# Tuning a nanobody against a DUF4258 domain-containing protein

The surface in question was a patch of β-strands and loops on a DUF4258 domain-containing protein, with exposed hydrophobic side chains bordered by charged ones. A nanobody (VHH) covered it, mainly with CDR3. Every structure and every effect on binding described here came from computation, with nothing measured.

Target sequence: MKVGDVVSEALDFGVDWEEAERMDQTQRGVIFSKSKGLFHVLWFDTQESSSRTDYWARSKSVRVINENR

Starting nanobody: QVQLQESGGGLVQAGGSLRLSCTYSGQTSNLKILGWFRQAPGKERETVATINTYNGRTQYADAVKGRFTISRDNAKDTVYLEMNSLKPEDTAVYYCASVTLLSISSAEINWGQGTQVTVSS

Folding the sequences together gives this model.
Amino acid sequence: MKVGDVVSEALDFGVDWEEAERMDQTQRGVIFSKSKGLFHVLWFDTQESSSRTDYWARSKSVRVINENR
Amino acid sequence: QVQLQESGGGLVQAGGSLRLSCTYSGQTSNLKILGWFRQAPGKERETVATINTYNGRTQYADAVKGRFTISRDNAKDTVYLEMNSLKPEDTAVYYCASVTLLSISSAEINWGQGTQVTVSS
């Protein structure tokens, strides 16, 4: 997972992404920056940004969705 | 698919200014993000600045805050990067990029060919 990746995350962390997607409980964003173990994500629908950890990046609650990766 | 073409790169002395331009075309109806990325030799590509196409919200890398400004001219299908107070560490190939949402579970990122910016001390 890197800067420029487009991601989809389950709104409830710990929920499997595929389950969340079936329930329409996901949000999408782009990783615009990295710093000291944090991924900075701009969320498209809320128009807000968040910090996310390496633990989040490896979890079942998030997926990289850019097809041309 | 979105096509992107950068211009405006070059050689500039430290403290100087440049303006990069990126014209985009093609299937632009689902564009979400336009942005500038850069890659110096031997380094990972990094985000410089992004703009959300729906609300105009911008984001900047910490290293460029206060010095760089991203803007968009919708009438010209062009996104700009105004670069001021340039430093040698800003030397890189600068890429324009677009993010298009294809469906709820897929997206596409498109890249321009890049334009070289070289900042001499």
């Amino acid at each position: 997972m890197k800067v420029g990746d487009v991601v989809s995350e389950a709104l409830d962390f710990g929920v499997d992404w595929e389950e969340a997607e079936r329930m329409d409980q996901t949000q999408r964003g782009v990783i615009f920056s990295k710093s000291k173990g944090l991924f900075h994500v701009l969320w498209f629908d809320t128009q807000e940004s968040s910090s996310r950890t390496d633990y989040w990046a490896r979890s079942k609650s998030v997926r990289v969705i850019n097809e041309n990766r | 698919q979105v096509q992107l073409q950068e211009s405006g790169g070059g050689l500039v002395q430290a403290g100087g200014s440049l303006r990069l331009s990126c014209t985009y075309s093609g299937q632009t109806s689902n564009l979400k993000i336009l942005g500038w990325f850069r890659q110096a030799p031997g380094k990972e590509r990094e985000t410089v600045a992004t703009i959300n196409t729906y609300n105009g919200r911008t984001q900047y890398a910490d290293a460029v805050k206060g010095r760089f400004t991203i803007s968009r001219d919708n009438a010209k299908d062009t996104v700009y990067l105004e670069m001021n107070s340039l430093k040698p560490e800003d030397t890189a190939v600068y890429y324009c990029a677009s993010v298009t949402l294809l469906s709820i579970s897929s997206a596409e990122i498109n890249w321009g060919q890049g334009t070289q910016v070289t900042v001499s001390s």

Numbering runs sequentially along each chain, without an antibody scheme. At the outset, CDR1 and CDR3 met at target Phe44, and CDR3 also reached target Gly4, Val6, Arg28 and Glu67. Mutations are always in the nanobody, and each variant was built on and compared with the template, the best design up to that point.

## 1. Q59G and A107R

Gln59 in CDR2 had no stable contact, while Ala107 in CDR3 rested on target Val6. Predicted affinity fell, and no reliable binding pose emerged. A long, charged arginine may not fit where a methyl group met valine, though the glycine could also have contributed.

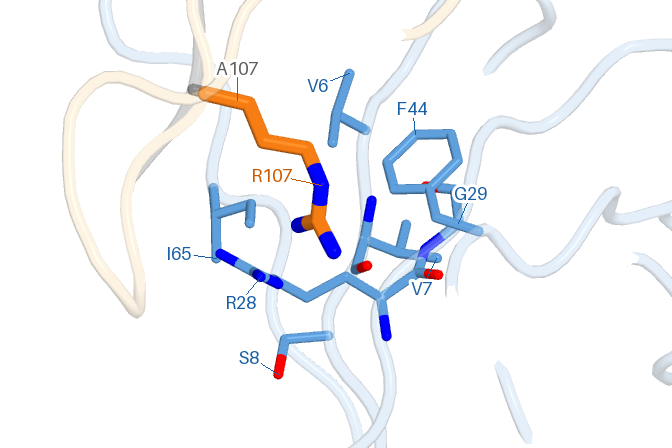
A107R (old side chain gray, new orange, target blue) near target Val6, Arg28 and Ile65, with the variant laid onto the earlier pose. In every panel, a dashed line is a polar contact in that particular model; some don't hold up in repeat predictions, and the text doesn't count them.

## 2. V99I and A107R

Val99 in CDR3 lay against target Phe44, and Ala107 against target Val6. This variant was expected to be a weaker binder, again without a dependable pose. The shared arginine was the natural suspect.

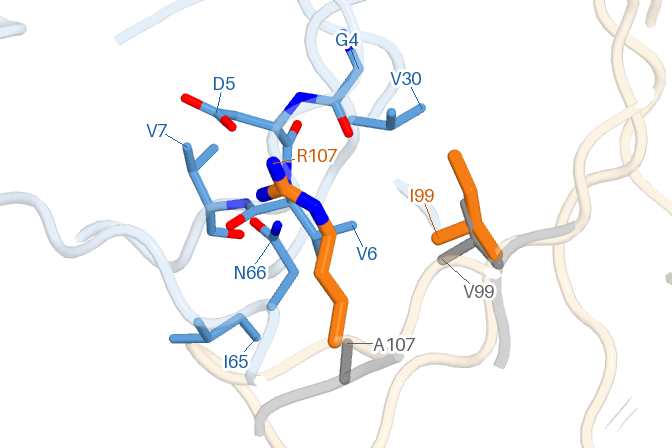
V99I and A107R near target Val6, Val30 and Ile65, with the variant laid onto the earlier pose.

## 3. T50M and L101E

Thr50 in CDR2 only grazed target Leu42, and Leu101 in CDR3 leaned on target Arg28 and Phe44. Predicted affinity rose sharply, making this the template. Met50 spread across target Val30, Phe32 and Leu42, while Glu101 kept leucine's contacts and added a salt bridge to Arg28. Flexible, nonpolar methionine plausibly filled a hydrophobic patch that threonine was too short to cover.

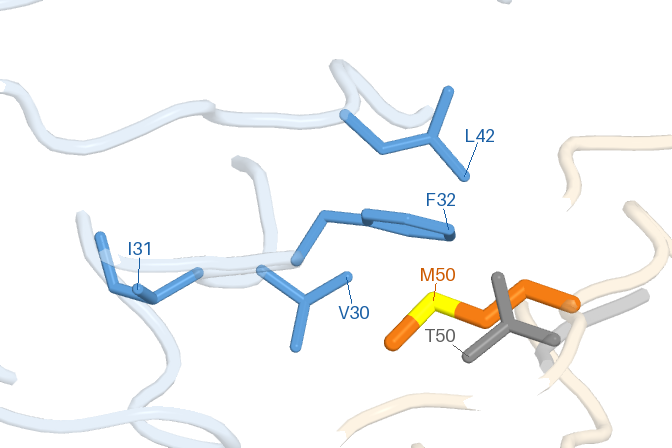
T50M beside target Val30, Phe32 and Leu42.

## 4. I104H and S106D

In CDR3, Ile104 touched target Glu21 and Arg28, and Ser106 brushed target Ile65. The pair brought a predicted loss. His104 moved against target Asp24 and made a backbone hydrogen bond to Arg28, but Asp106 found little to hold, and nanobody Arg57 and Ser105 lost contacts. Aspartate may be unwelcome near acidic target Glu67.

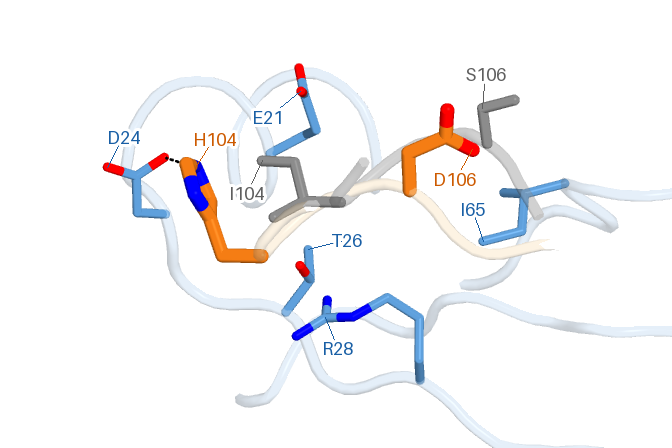
I104H and S106D among target Glu21, Asp24, Arg28 and Ile65.

## 5. I33P and S105T

Ile33 in CDR1 sat on target Phe44; Ser105 in CDR3 touched target Trp17 and hydrogen-bonded to Glu21. Predicted binding was reduced. The pose changed, leaving Pro33 without a steady partner and Thr105 over at target Ile65 and Glu67. Proline's restricted backbone or threonine's branch could have upset the original seating.

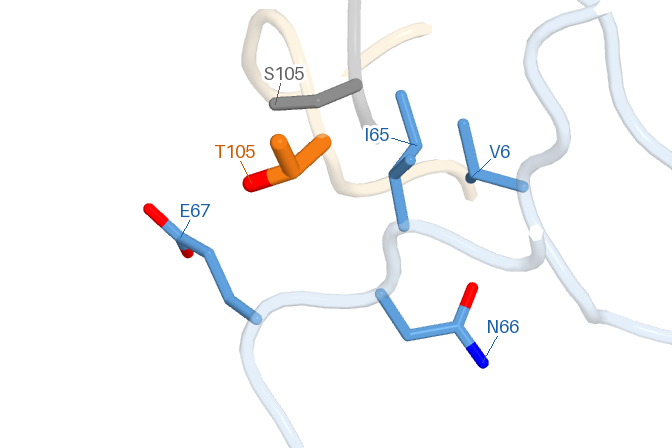
S105T near target Ile65 and Glu67, with the old binder laid onto the new pose.

## 6. N55Q and A107F

Asn55 in CDR2 skimmed target Gln47. Ala107 nestled against target Val6 and Ile65, sharing a backbone hydrogen bond with the latter. Predicted affinity decreased steeply, and the complex could not be placed with confidence. A phenyl ring probably had no room where the two backbones ran so close.

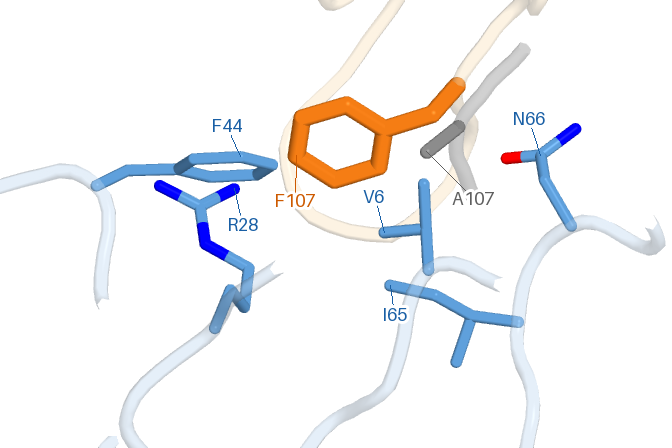
A107F near target Val6, Ile65 and Asn66.

## 7. S106Y and A107V

Ser106 made only glancing contact with target Ile65, next to Ala107 on target Val6 and Ile65. The result was a large predicted loss, with no trustworthy pose. Even valine may have crowded position 107, although the bulky tyrosine offered another explanation.

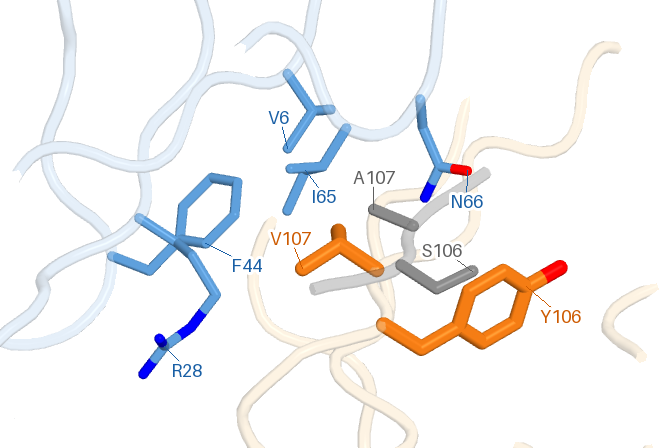
S106Y and A107V near target Val6, Arg28 and Ile65.

## 8. R57N and E101L

Arg57 in CDR2 lay along target Gln47 and hydrogen-bonded to the Thr46 backbone; Glu101 held its salt bridge to target Arg28. Predicted binding was essentially unchanged, so the template stayed. Asn57 lost steady contact, Leu101 still touched target Arg28 and Phe44, and framework Glu44 picked up target Lys34. The Glu101 bridge looked dispensable, hinting that Met50 mattered more in variant 3, though compensation was possible.

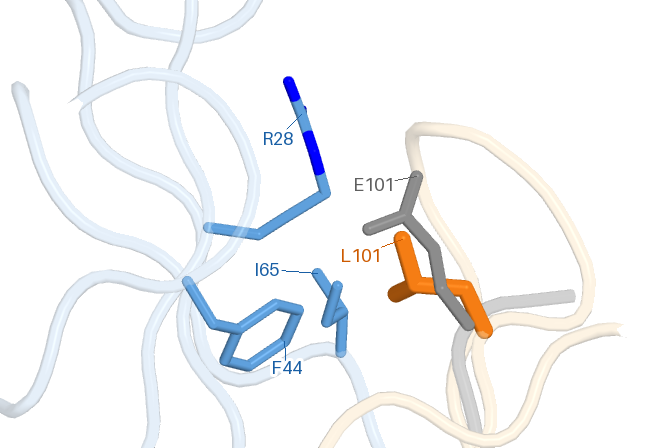
E101L beside target Arg28 and Phe44.

## 9. I104S and S106R

Ile104 pressed on target Glu21 and Arg28, while Ser106 scarcely reached target Ile65. Predicted affinity increased, and both mutations entered the template. Ser104 hydrogen-bonded to target Glu21 and, through a backbone bond, to Ser8; Arg106 formed a salt bridge with target Glu67. Both gave an acid a complementary partner, a likely source of the gain.

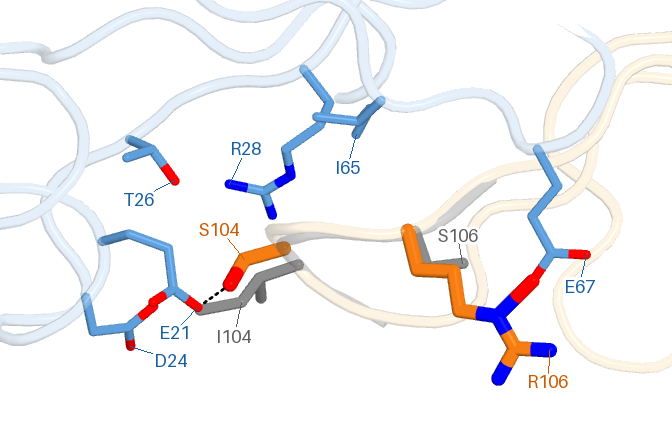
I104S and S106R with target Glu21, Arg28 and Glu67.

## 10. Q59F and S104M

Gln59 now rested on target Phe32, and Ser104 bonded to target Ser8 and Glu21. Predicted affinity fell. Phe59 extended to target Leu42 and Asp54, but Met104 merely lay against target Glu21 and Arg28, and neighboring Ser105 lost its packing. Added hydrophobic contact apparently did not repay the missing hydrogen bonds.

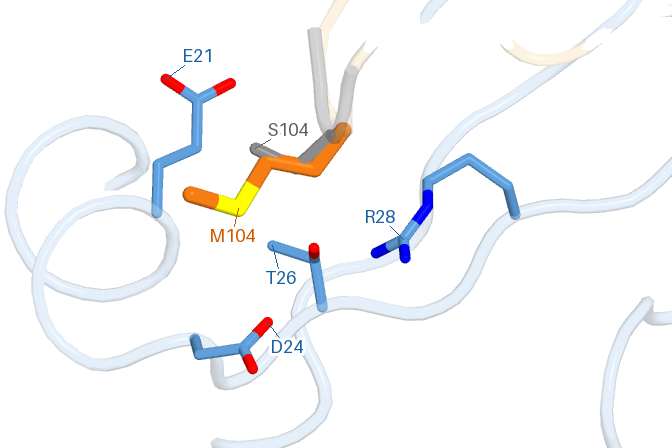
S104M near target Glu21, Asp24 and Arg28.

## 11. S104F and S105N

Ser104 bonded to target Ser8 and Glu21, and Ser105 fitted against target Trp17 and Glu21. A weaker binder was predicted. Phe104 touched Glu21 without bonding to it, and Asn105 kept only Trp17. The ring was probably a poor substitute for a hydroxyl beside that carboxylate.

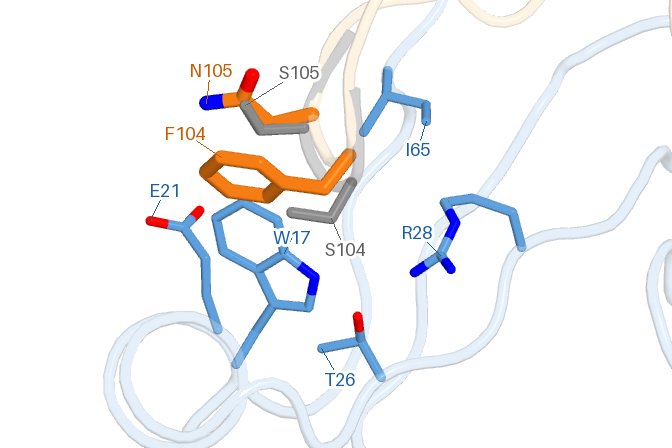
S104F and S105N by target Trp17 and Glu21.

## 12. S103A and S105A

Ser103 in CDR3 lightly touched target Ile65, while Ser105 met target Trp17 and Glu21. Predicted binding was greatly reduced. Ala103 had no stable contact, Ala105 drifted toward target Thr26, Arg28 and Ile65, and Ser104 lost its bond to Glu21. The two hydroxyls may have helped shape the loop.

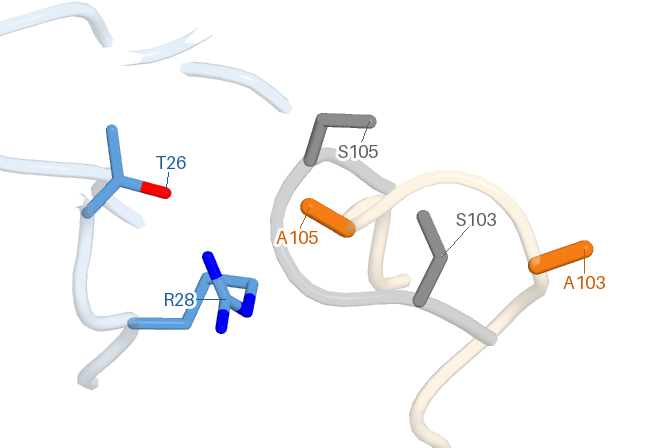
S103A and S105A near target Thr26 and Arg28, with the old binder laid onto the new pose.

## 13. N52I, Y54G and I109S

In CDR2, Asn52 touched target Gln47 and bonded to the Phe44 backbone, while Tyr54 had no regular partner. Ile109 in CDR3 covered target Gly4 and made a backbone hydrogen bond to Asn68. Together the mutations gave a predicted gain and were carried forward.

Ile52 only brushed target Trp43 and Phe44, and Gly54 remained free. Ser109 hydrogen-bonded to target Asn66 and paired backbones with Glu67, while framework Phe37 took over Gly4. A small side chain at 109 may have let CDR3 settle along the target's tail, but no mutation was isolated.

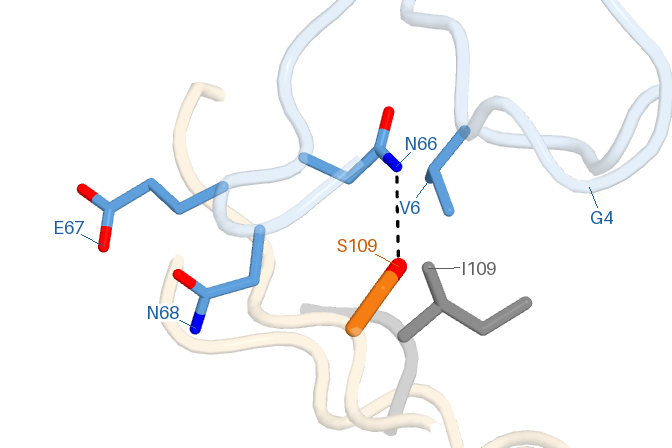
I109S beside target Gly4, Asn66, Glu67 and Asn68.

## 14. R57K and S104P

Arg57 by then hydrogen-bonded to target Ser49 and the backbones of Gln47 and Glu48; Ser104 still held target Ser8 and Glu21. Predicted affinity dropped heavily. Lys57 barely reached Ser49, and Pro104 simply leaned on target Arg28. Lysine preserved the charge but lacked arginine's spread of hydrogen-bond donors, and proline offered none, which probably weakened both sites.

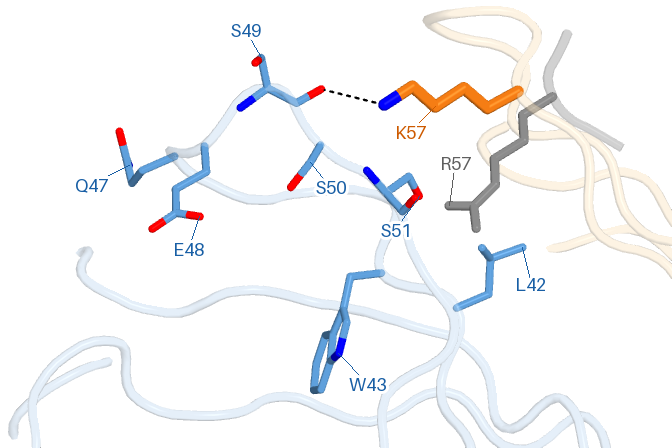
R57K near target Gln47, Glu48 and Ser49.

## 15. S104P and S109F

Ser104 was tied to target Ser8 and Glu21, and Ser109 to target Asn66 and Glu67. Predicted affinity decreased. Pro104 made only faint contacts, and Phe109 reverted to isoleucine's arrangement at target Gly4 and Asn68. Losing both serines' bonds likely explained the decline. It was milder than in variant 14, consistent with a cost for R57K there.

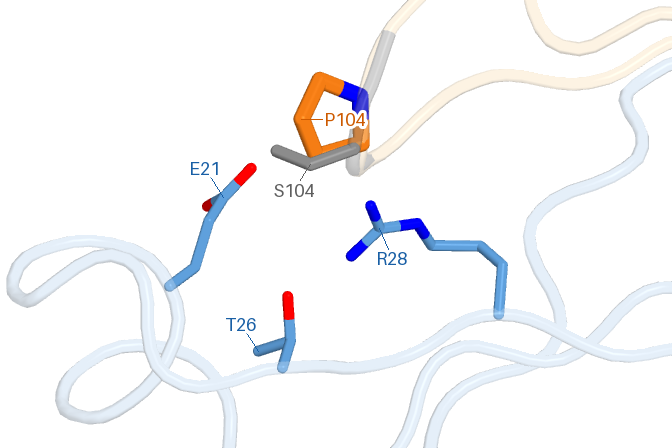
S104P near target Glu21, Thr26 and Arg28.

## 16. S105L and S109R

Ser105 lay against target Trp17 and Glu21, and Ser109 bonded to target Asn66 and Glu67. This combination was expected to bind more weakly. Leu105 kept both contacts. Arg109 gained a salt bridge to target Asp5 and a bond to the Gly4 backbone, but approached positive Lys2 and gave up the Glu67 pairing, apparently a poor trade.

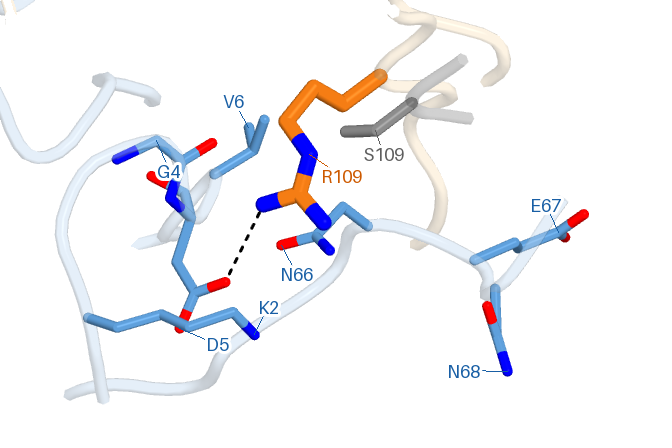
S109R among target Lys2, Gly4, Asp5 and Glu67.

## 17. Q59Y and S109N

Gln59 touched target Phe32 and Leu42, while Ser109 held target Asn66 and Glu67. A large predicted loss followed. Tyr59 added contact with target Asp54 and a hydrogen bond to Thr53, but Asn109 switched to target Gly4 and Asn68, and nanobody Arg57 lost its Gln47 bond. Losing the tail pairing again seemed costly, though the contacts did not explain the size of the drop.

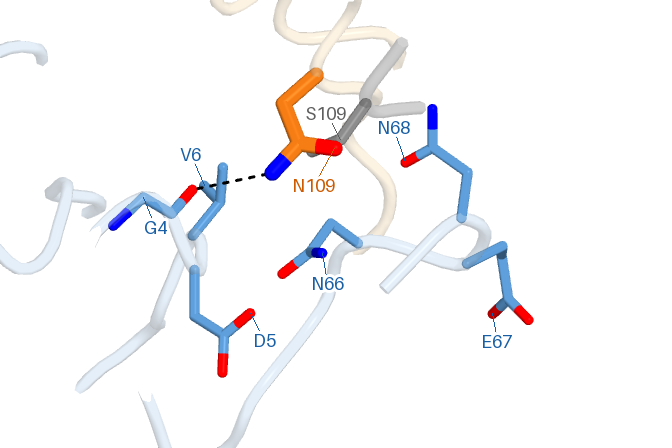
S109N near target Gly4, Asn66 and Asn68.

## 18. I33F and S104R

Ile33 rested on target Phe44, and Ser104 bonded to target Ser8 and Glu21. Predicted binding improved, and this became the template. Phe33 spanned target Val30 and Phe44. Arg104 formed a salt bridge with target Asp24 despite the positive Arg28 nearby, while nanobody Lys32 and Glu101 lost their bridges. Fuller hydrophobic coverage and a new acidic partner for position 104 could each have helped.

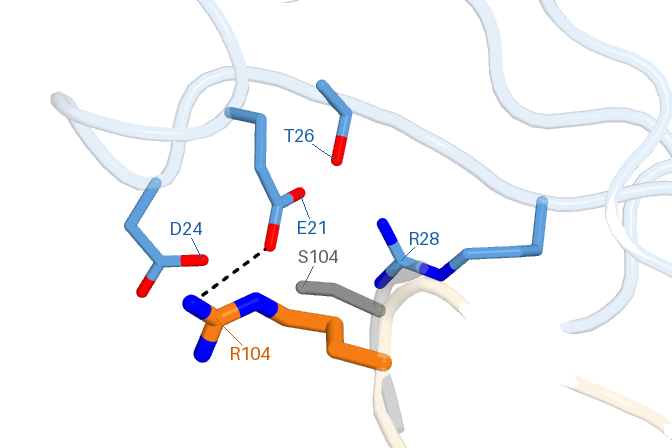
S104R with target Glu21, Asp24 and Arg28.

## 19. V99I and A107I

Val99 now sat on target Val6. Ala107 touched target Ile65 and Asn66, pairing its backbone with those of Ile65 and Glu67. Predicted affinity fell sharply. Ile99 added target Val30 and Phe44, and Ile107 reached Val6, but the backbone pairing gave way to a bond with Asn66. The branched side chain probably pushed the chains apart, although V99I was never tested without a mutation at 107.

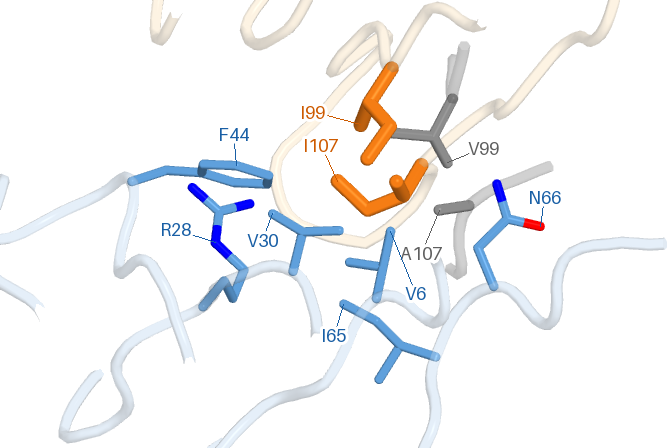
V99I and A107I near target Val6, Val30, Ile65 and Asn66.

## What the predictions favor on this target

Variant 18 was the best design, expected to be a much stronger binder than the start. It carried I33F, T50M, N52I, Y54G, L101E, I104R, S106R and I109S.

Final nanobody: QVQLQESGGGLVQAGGSLRLSCTYSGQTSNLKFLGWFRQAPGKERETVAMIITGNGRTQYADAVKGRFTISRDNAKDTVYLEMNSLKPEDTAVYYCASVTELSRSRAESNWGQGTQVTVSS

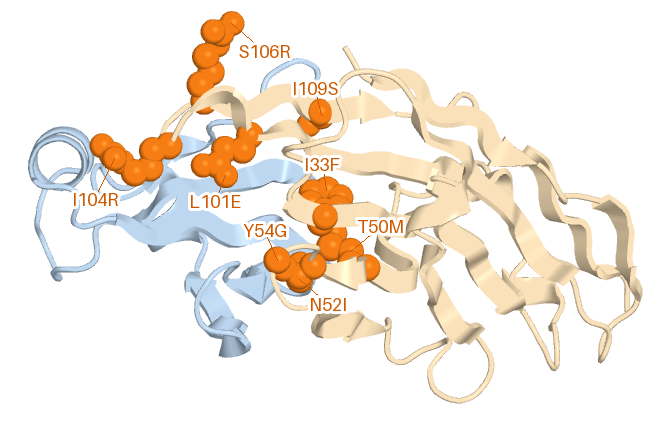
The final complex, with the target pale blue, the nanobody pale orange and side chains that differ from the start as orange spheres.

Since mutations always came in groups, individual preferences remain inferences. The predictions favor hydrophobic cover for target Val30, Phe32, Leu42 and Phe44, supplied by nanobody Phe33, Met50 and Ile52. Around that patch they favor polar partners: arginine or serine at 104 for target Asp24 or Glu21, Arg106 for target Glu67, and Ser105 beside target Trp17. Arg57 suited target Gln47 to Ser49, though it was expendable in an earlier template.

Along the target's tail, from Ile65 to Glu67, the predictions favor small residues that allow backbone pairing, namely Ala107 and Ser109. Every variant that enlarged either had lower predicted affinity, as did those with proline at 33 or 104, aromatics at 59, or a nonpolar replacement for Ser104. Extra packing is best avoided where it would cost the hydrogen bonds along CDR3.